Side-chain changes in a nanobody against the archaeal protein D7H99_01040

The target was D7H99_01040, an archaeal protein of the UPF0235 family, and the sequence used may be only one domain of it.

Target sequence: MTLDGQAILHVKVHPAAKEEGIIGYNEWSGELKIAVKAIAEGGKANKALIHVISKSFNLPKEAVEITTGLKLKSKKVKLSTTDIQQIKDIIERKLA

The binder was a 122-residue nanobody (VHH), numbered sequentially along its chain rather than by an antibody scheme.

Starting design: QVQLQESGGGLVQAGGSLRLSCAASGNTFGILLMGWYRQAPGKEREFVASIFLSSFTNYADSVKGRFTISRDNAKNTVYLQMNSLKPEDTAVYYCAVPGDYYDDTGEIYFYWGQGTQVTVSS

In silico complex, binder last:
């Protein structure tokens, strides 16, 4: 049985930002732009990214997994959730 | 791992209308951006329209006011309503979505449908 409770987000991380959160999207790639306050050093940005995503989508940190990235800033993030529409609704409200 | 199936193409007179559909199936988790592109014979594939989530739309200048992109939030289906069609709209229309991996330069790889032919006669 395949789980329907997963979403894969393509994310571009903006480290060392003054404010954290969902800050935009790339209209050509569909990458979600997420700012973190942490610097891009020693995995600090990755830990901060998980925290921002967990908070933004009301998910436990265990439901947020960075699965791949070809470059430090561009990442795939798996969300374990049964409510994909809620994820989309949250993003739409934050970008509105 | 995403399959795209376009439909709704055909032959139509100038000034007429067509509605294209593209259904995405397979592993469709988190598809936020869906788009339409077209390619006329002897020309490069060009952007037509895109939709991010339910309402963030973008259009090529050549189709603004004539074409409308929309999507069914629940089904990962995108539509292209094409009104006031002109002979220069004749092309194969492709549905596209961002893929689930990146190439060597960090660009997201796109999945493409097989295309549907639109022919506008004068």
């Amino acid at each position: 049985m395949t789980l329907d409770g997963q979403a894969i987000l393509h994310v571009k991380v903006h480290p060392a930002a003054k404010e954290e959160g969902i800050i935009g999207y790339n209209e050509w790639s569909g990458e979600l732009k997420i700012a973190v306050k942490a610097i891009a050093e020693g995995g600090k940005a990755n830990k901060a990214l998980i925290h921002v995503i967990s908070k933004s989508f009301n998910l436990p940190k265990e439901a947020v997994e960075i699965t791949t990235g070809l470059k430090l800033k561009s990442k795939k993030v798996k969300l374990s959730t049964t409510d994909i529409q809620q994820i989309k609704d949250i993003i739409e409200r934050k970008l509105a | 791992q995403v399959q795209l199936q376009e439909s709704g193409g055909g032959l139509v007179q100038a000034g007429g209308s067509l509605r294209l559909s593209c259904a995405a199936s397979g592993n469709t988790f988190g598809i936020l951006l869906m788009g339409w592109y077209r390619q006329a014979p002897g020309k490069e594939r060009e952007f037509v329209a895109s939709i991010f989530l339910s309402s963030f739309t973008n259009y090529a200048d050549s189709v603004k006011g004539r074409f409308t992109i929309s999507r069914d939030n629940a089904k990962n289906t995108v539509y292209l309503q094409m009104n006031s069609l002109k002979p220069e709209d004749t092309a194969v229309y492709y549905c596209a979505v961002p893929g689930d991996y990146y190439d060597d330069t960090g660009e997201i790889y796109f999945y493409w449908g097989q295309g549907t032919q639109v022919t506008v006669s004068s």

The site on the target included a helical face from I84 to L95, strand residues around H10, Y25, E31 and K76, and the loop formed by E27, W28 and S29. Nothing was tested at the bench, so all structures and effects on binding are predictions. Each variant was built on the best design so far and compared with it, and its changes were kept only if it came out ahead.

Variant 1. F52→Y + L53→V altered two neighbours in CDR2. F52 had rested against target Y25, G30 and L95, and L53 against target K88, I91 and E92. With both introduced, binding was predicted to weaken sharply. The model could not place the variant reliably. An added hydroxyl or a shortened side chain may have spoiled the hydrophobic fit, but the two effects could not be separated.

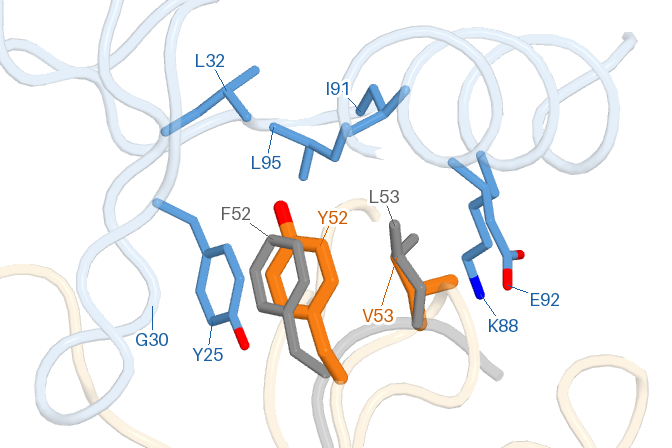
F52→Y + L53→V laid onto the earlier pose near target Y25, K88, I91 and L95, with old side chains in gray, new ones in orange and target residues in blue. Here and below, any dashes link polar atoms that lie close in one sampled model; some don't hold up in repeat predictions, and the text doesn't count them.

Variant 2. S55→R replaced a CDR2 serine that had hydrogen-bonded to target E92. According to the structural model, binding was essentially unaffected. The arginine formed a salt bridge with E92, and binder S54 gained a backbone hydrogen bond to the same residue. One polar contact seems to have replaced another of similar worth, and the serine stayed.

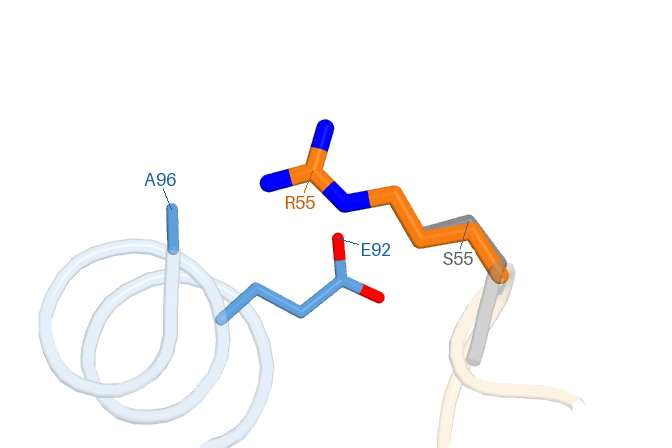
S55→R with target E92 and A96.

Variant 3. F56→L + I108→H changed CDR2 and CDR3 together. F56 had lain against target Y25, E92, L95 and A96, and I108 against target H10, S29 and E31. The computed verdict was detrimental. No dependable pose emerged. Both changes gave up nonpolar surface, and this variant alone could not show which mattered.

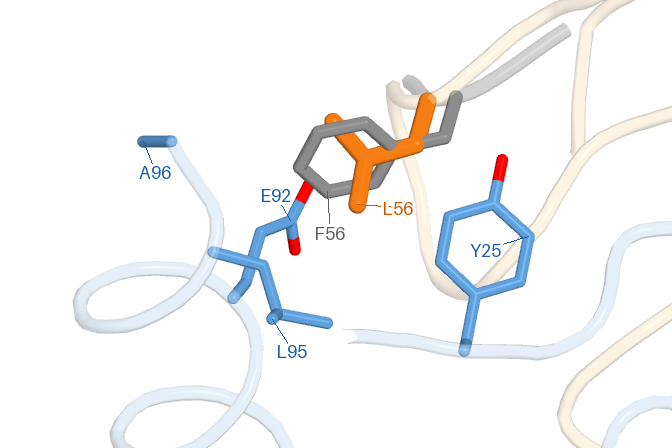
F56→L with target Y25, E92, L95 and A96.

Variant 4. L32→V shortened a CDR1 side chain that had leaned on target K88. In the model it appeared to impair binding. The placement of the binder became uncertain. Valine branches closer to the backbone than leucine, so it may have fallen short of the lysine or disturbed the loop.

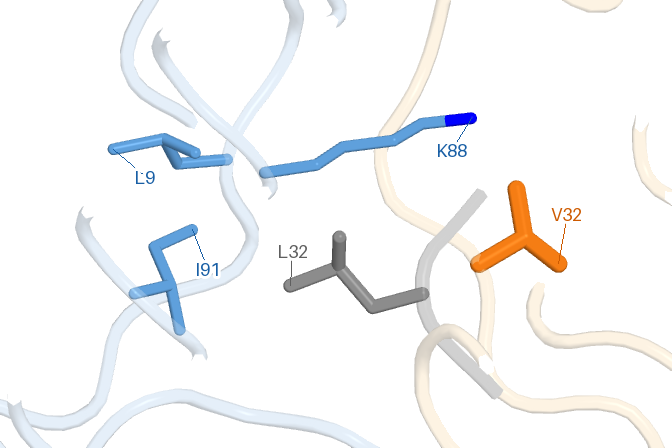
Binder L32→V with target L9, K88 and I91.

Variant 5. L53→F + P98→A enlarged the CDR2 leucine lying on target K88, I91 and E92, and removed a CDR3 proline that had only grazed target S29. The model's output was severely impaired binding, with no convincing pose. The ring may have crowded the helix, or losing the proline may have loosened CDR3.

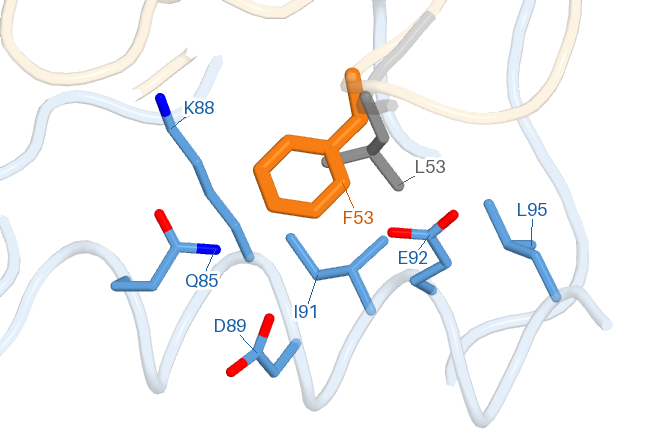
L53→F laid onto the earlier pose, with target K88, I91, E92 and L95.

Variant 6. S55→N put an amide in place of the hydroxyl that had bonded to target E92. Once it was introduced, binding was expected to weaken greatly. The complex could not be modelled with confidence. Asparagine can also donate hydrogen bonds, and the larger arginine had been tolerated here, so neither polarity nor size explained the loss.

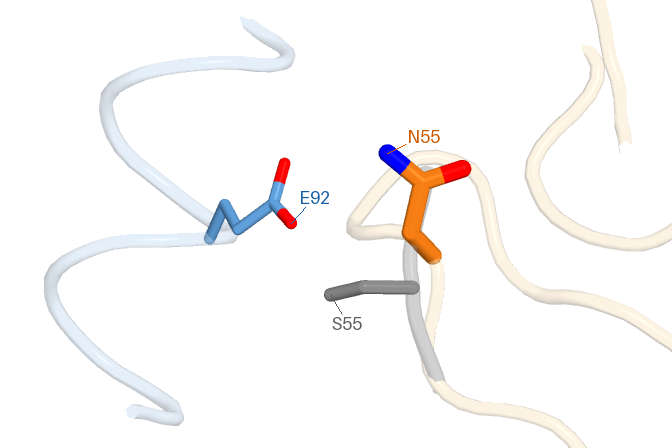
S55→N laid onto the earlier pose, with target E92.

Variant 7. I108→H was made alone, at the CDR3 position that had touched target H10, S29 and E31. According to the model, it left binding about the same, and it was not kept. The histidine made no lasting contact, binder P98 settled against target S29, and binder D100 lost its backbone hydrogen bond to target K76. The isoleucine thus looked dispensable, which pointed to F56→L as the likelier cause of the loss in variant 3.

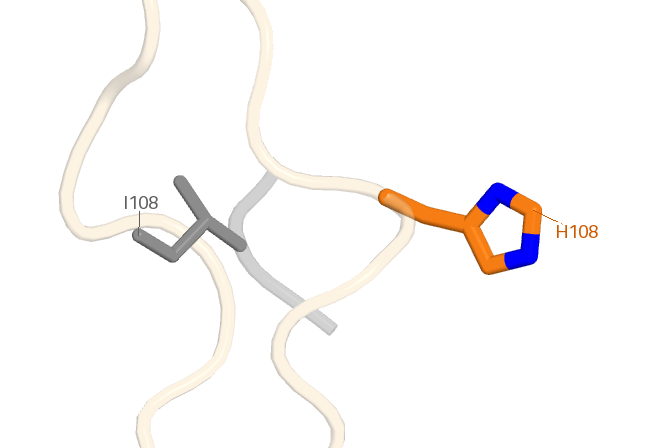
I108→H with the old binder laid onto the new pose and no target residue near enough to draw.

Variant 8. G30→D + L53→V combined a change at a CDR1 glycine that had no regular partner with a shortening of the leucine on target K88, I91 and E92. The predicted verdict was strongly detrimental, and the pose was unreliable. L53→V had now appeared in two large losses, which made it suspect, although the aspartate could also have contributed.

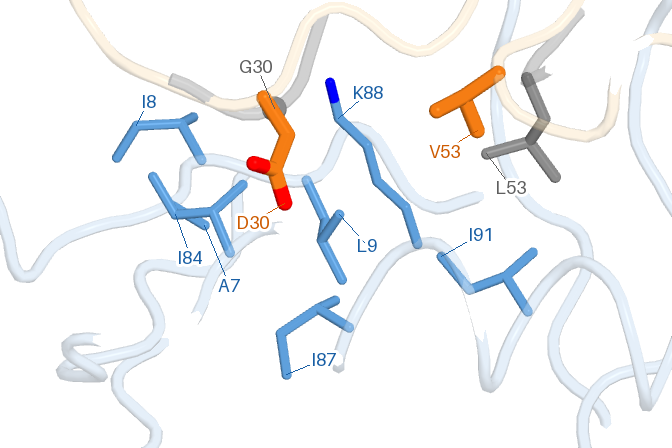
Binder G30→D + L53→V laid onto the earlier pose, with target A7, I8, L9, K88 and I91.

Variant 9. L53→M exchanged the same leucine, over target K88, I91 and E92, for an unbranched side chain of similar size. As modelled, it appeared to impair binding severely. No trustworthy pose was found. Since methionine is also hydrophobic and nothing else had changed, the position probably depended on the particular shape of leucine.

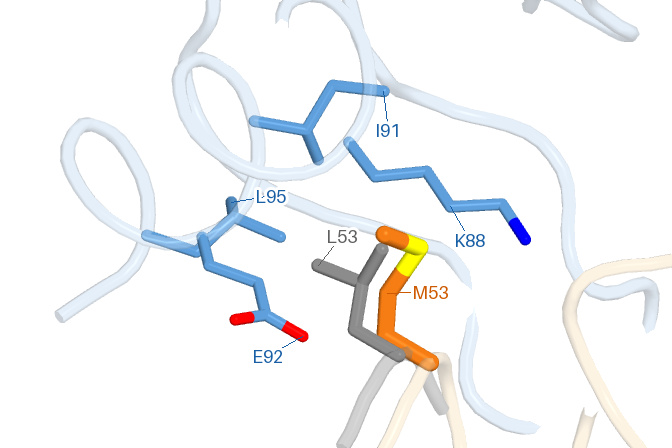
L53→M with target K88, I91, E92 and L95.

Variant 10. Y102→Q replaced a CDR3 tyrosine that had hydrogen-bonded to target E31 and lain against target S74 and K76. The model returned greatly improved binding, and this became the best design so far. The glutamine itself held no consistent contact. Instead, binder Y101 came against target H10 and bonded to E31, while binder D100 traded its backbone hydrogen bond to K76 for a salt bridge. Binder N58 lost its bond to target E27, and binder I108 left E31. Removing the ring probably let CDR3 settle more favorably on the strands.

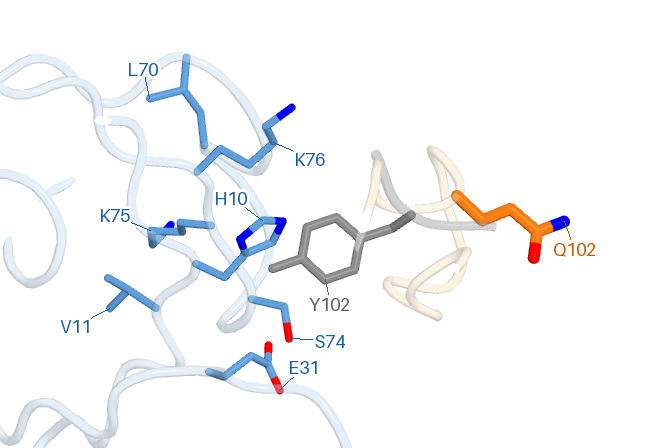
Y102→Q with target H10, E31, S74 and K76.

Variant 11. F52→L + Y101→F altered two aromatic residues. F52 had sat against target Y25, G30 and L95, while Y101 had covered target H10, S74, K75 and K76 and bonded to E31. With these changes, binding was predicted to fall steeply. The model found no settled placement. Either the lost ring at 52 or the lost hydroxyl at 101 could have been responsible.

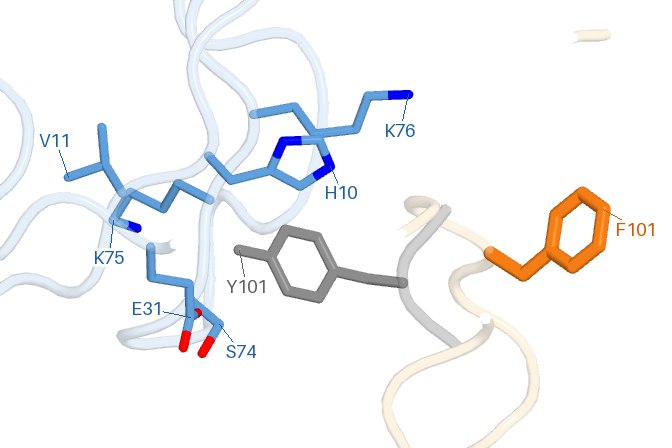
Y101→F laid onto the earlier pose, with target H10, E31, S74, K75 and K76.

Variant 12. F110→Y added a hydroxyl to a CDR3 ring that had only brushed target W28 and S29. By the model's account, binding hardly changed, so the variant was set aside. The tyrosine hydrogen-bonded to the backbone of W28, and binder L33, F56 and N58 picked up contacts. However, binder G99 lost its backbone bond to target H10, and Y101 lost its bond to target E31 and its contact with K75. Gains and losses apparently cancelled.

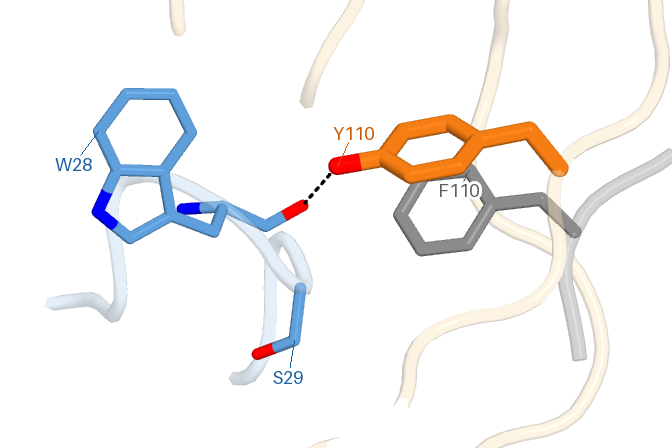
F110→Y with target W28 and S29.

Variant 13. G106→I placed a branched side chain at a CDR3 glycine that had lightly touched target L72 and S74. The computed verdict was highly detrimental. The isoleucine found no stable partner, and the backbone bond from binder G99 to target H10 disappeared. That bond had been lost without penalty in variant 12, so the contacts explained little. The loop may have needed a backbone conformation that glycine adopts more easily.

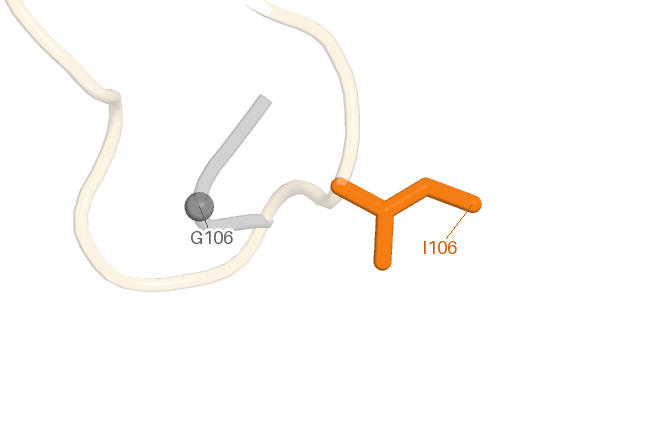
G106→I with the old binder laid onto the new pose and no target residue within drawing range.

Variant 14. L53→W put the largest side chain where leucine had met target K88, I91 and E92. When modelled, it appeared to damage binding heavily, and the pose was again uncertain. Every variant with valine, methionine, phenylalanine or tryptophan here had now fared much worse, consistent with a close fit between leucine and the helix.

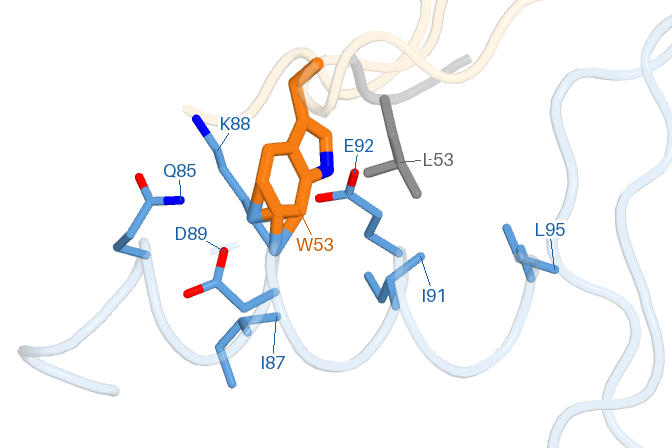
L53→W with target K88, D89, I91, E92 and L95.

Variant 15. N58→D + D104→E changed a CDR2 asparagine then in marginal contact with target E27 and W28, and a CDR3 aspartate with no persistent contact. The model reported greatly impaired binding. D58 brought a negative charge close to E27, while E104 still had no partner. Binder F29 and L33 gained nonpolar contacts, and G99 lost its bond to target H10. Repulsion from E27 was the most plausible cause, though neither change was tried alone.

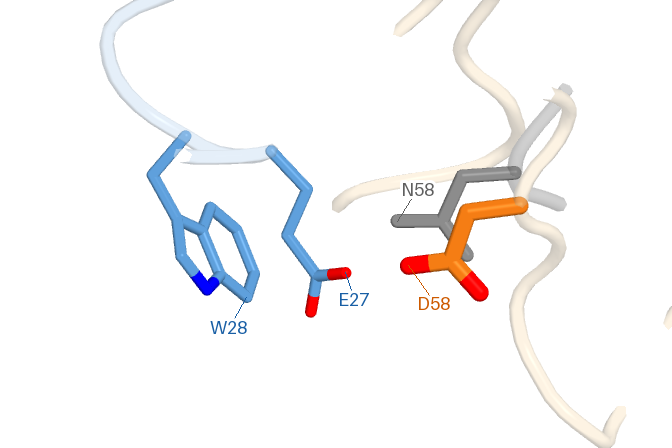
N58→D with target E27 and W28.

Variant 16. S54→Q lengthened a CDR2 residue that had hydrogen-bonded to target E92. Predicted binding stayed about the same, and the serine was retained. The glutamine made only slight contact with E92. The serine's bond therefore seemed to add little, perhaps because binder S55 could engage the same glutamate.

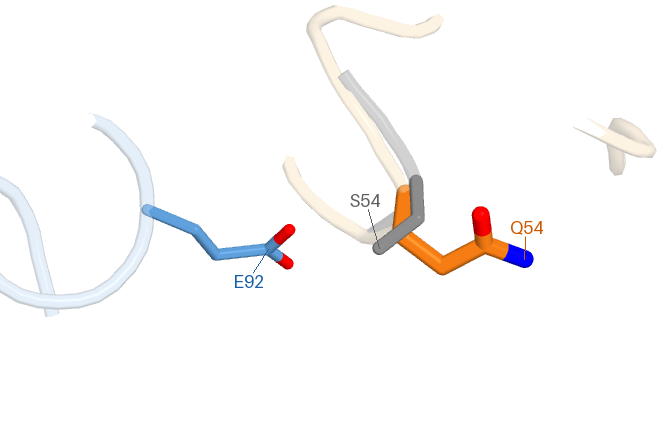
S54→Q with target E92.

Variant 17. G30→T gave a side chain to the CDR1 glycine, which by then just reached target A7 and I8. According to the model, it increased binding, and it was carried into the best design so far. T30 paired backbone to backbone with I8, made a further hydrogen bond to the I8 backbone, and rested against target L9. Binder F29 shifted from target I84 onto I8 and H10, binder N58 regained target E27, and binder L32 left target K88. Threonine favors an extended backbone and carries a hydroxyl, which likely suited this strand edge.

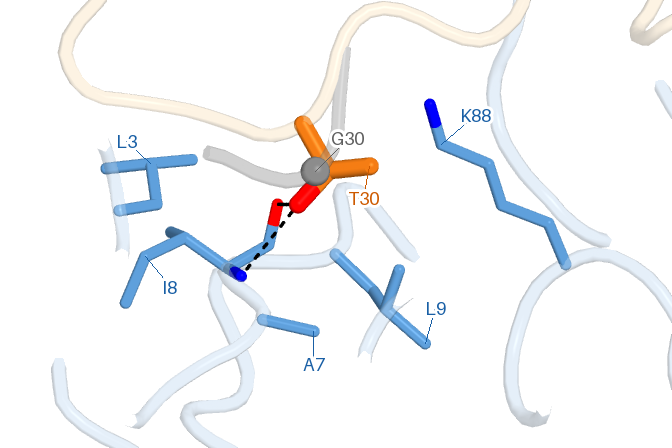
Binder G30→T with target A7, I8, L9 and K88.

Variant 18. D100→F + F110→Y changed two CDR3 residues. D100 had formed a salt bridge with target K76, and F110 had skimmed target W28. The predicted verdict was beneficial, and both changes were kept. F100 spread across target H10, T68, S74, K75 and K76, and Y110 bonded to the W28 backbone. Binder G99 and Y101 lost their contacts with H10, and Y101 also lost its bond to target E31. A ring lying on histidine and the nonpolar stems of lysines may have been worth more than the salt bridge. F110→Y had been neutral in an earlier design, which suggested a larger role for F100, but D100→F was never tried alone.

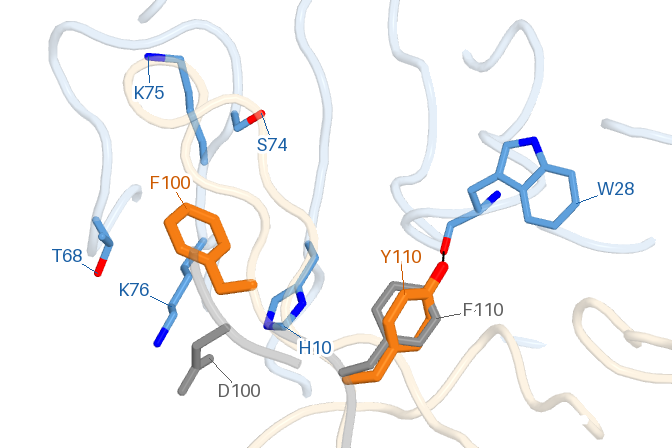
D100→F + F110→Y with target H10, W28, T68, S74, K75 and K76.

Variant 19. S54→E put an acid at the CDR2 serine, which by then had bonded to target E92 through both backbone and side chain. In the model it appeared to leave binding unaffected, and it was not adopted. The backbone bond survived, and binder framework residue N73 came against target K88. The flexible glutamate presumably kept its charge clear of E92. As with glutamine, the side chain at 54 seemed to matter little.

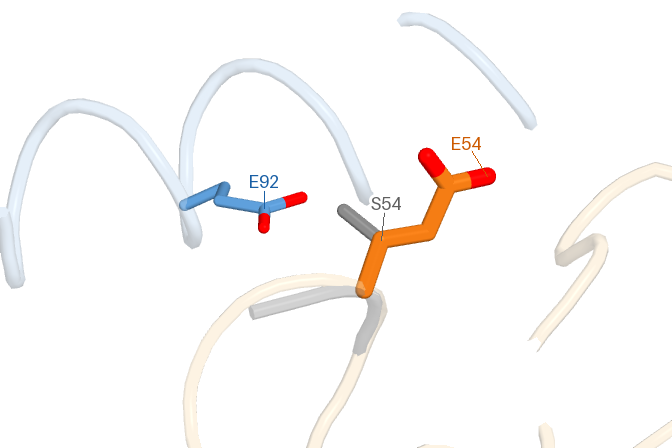
S54→E with target E92.

The best design overall was variant 18, which differed from the start by G30→T + D100→F + Y102→Q + F110→Y. It was predicted to bind far better than the starting design, and its interface was modelled with confidence.

Final design: QVQLQESGGGLVQAGGSLRLSCAASGNTFTILLMGWYRQAPGKEREFVASIFLSSFTNYADSVKGRFTISRDNAKNTVYLQMNSLKPEDTAVYYCAVPGFYQDDTGEIYYYWGQGTQVTVSS

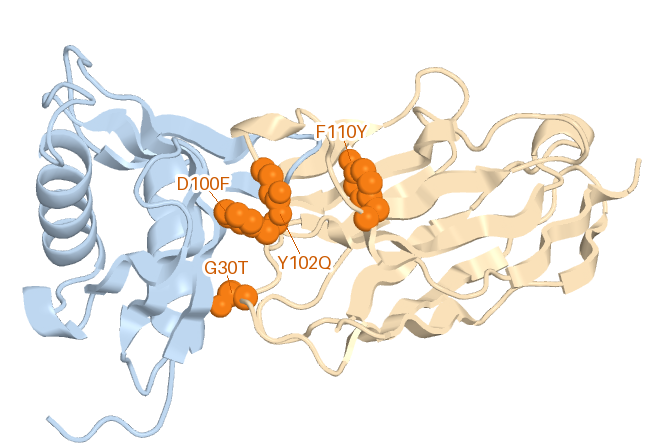
The whole final complex, with the target in pale blue, the binder in pale orange and the side chains that differ from the start as orange spheres.

Against the target's helix and Y25, the predictions favored a closely fitted hydrophobic group in CDR2. Leucine at binder position 53 had the strongest support. Phenylalanines at 52 and 56 also looked worth keeping, although they were only changed in pairs. Beside them, target E92 took hydrogen bonds from serines at 54 and 55. Position 54 tolerated glutamine and glutamate, while 55 tolerated arginine but not asparagine.

On the strands, the predictions favored threonine at binder position 30, bonded to the backbone of target I8, and phenylalanine at 100, over target H10 and K76. The latter came together with tyrosine at 110, which reached the backbone of target W28. Glutamine at 102 was much preferred to tyrosine, apparently for how it let the loop sit. In the final model binder D103 also formed a salt bridge with target K12, a contact no variant tested.

The predictions argued against reshaping binder L53, shortening binder L32 to valine and replacing G106 with a bulky branched residue. Less certainly, they argued against an acid at 58 facing target E27. A new hydrogen bond or salt bridge did not by itself ensure better predicted binding, and each modelled improvement came with a shift in the contacts of neighbouring residues.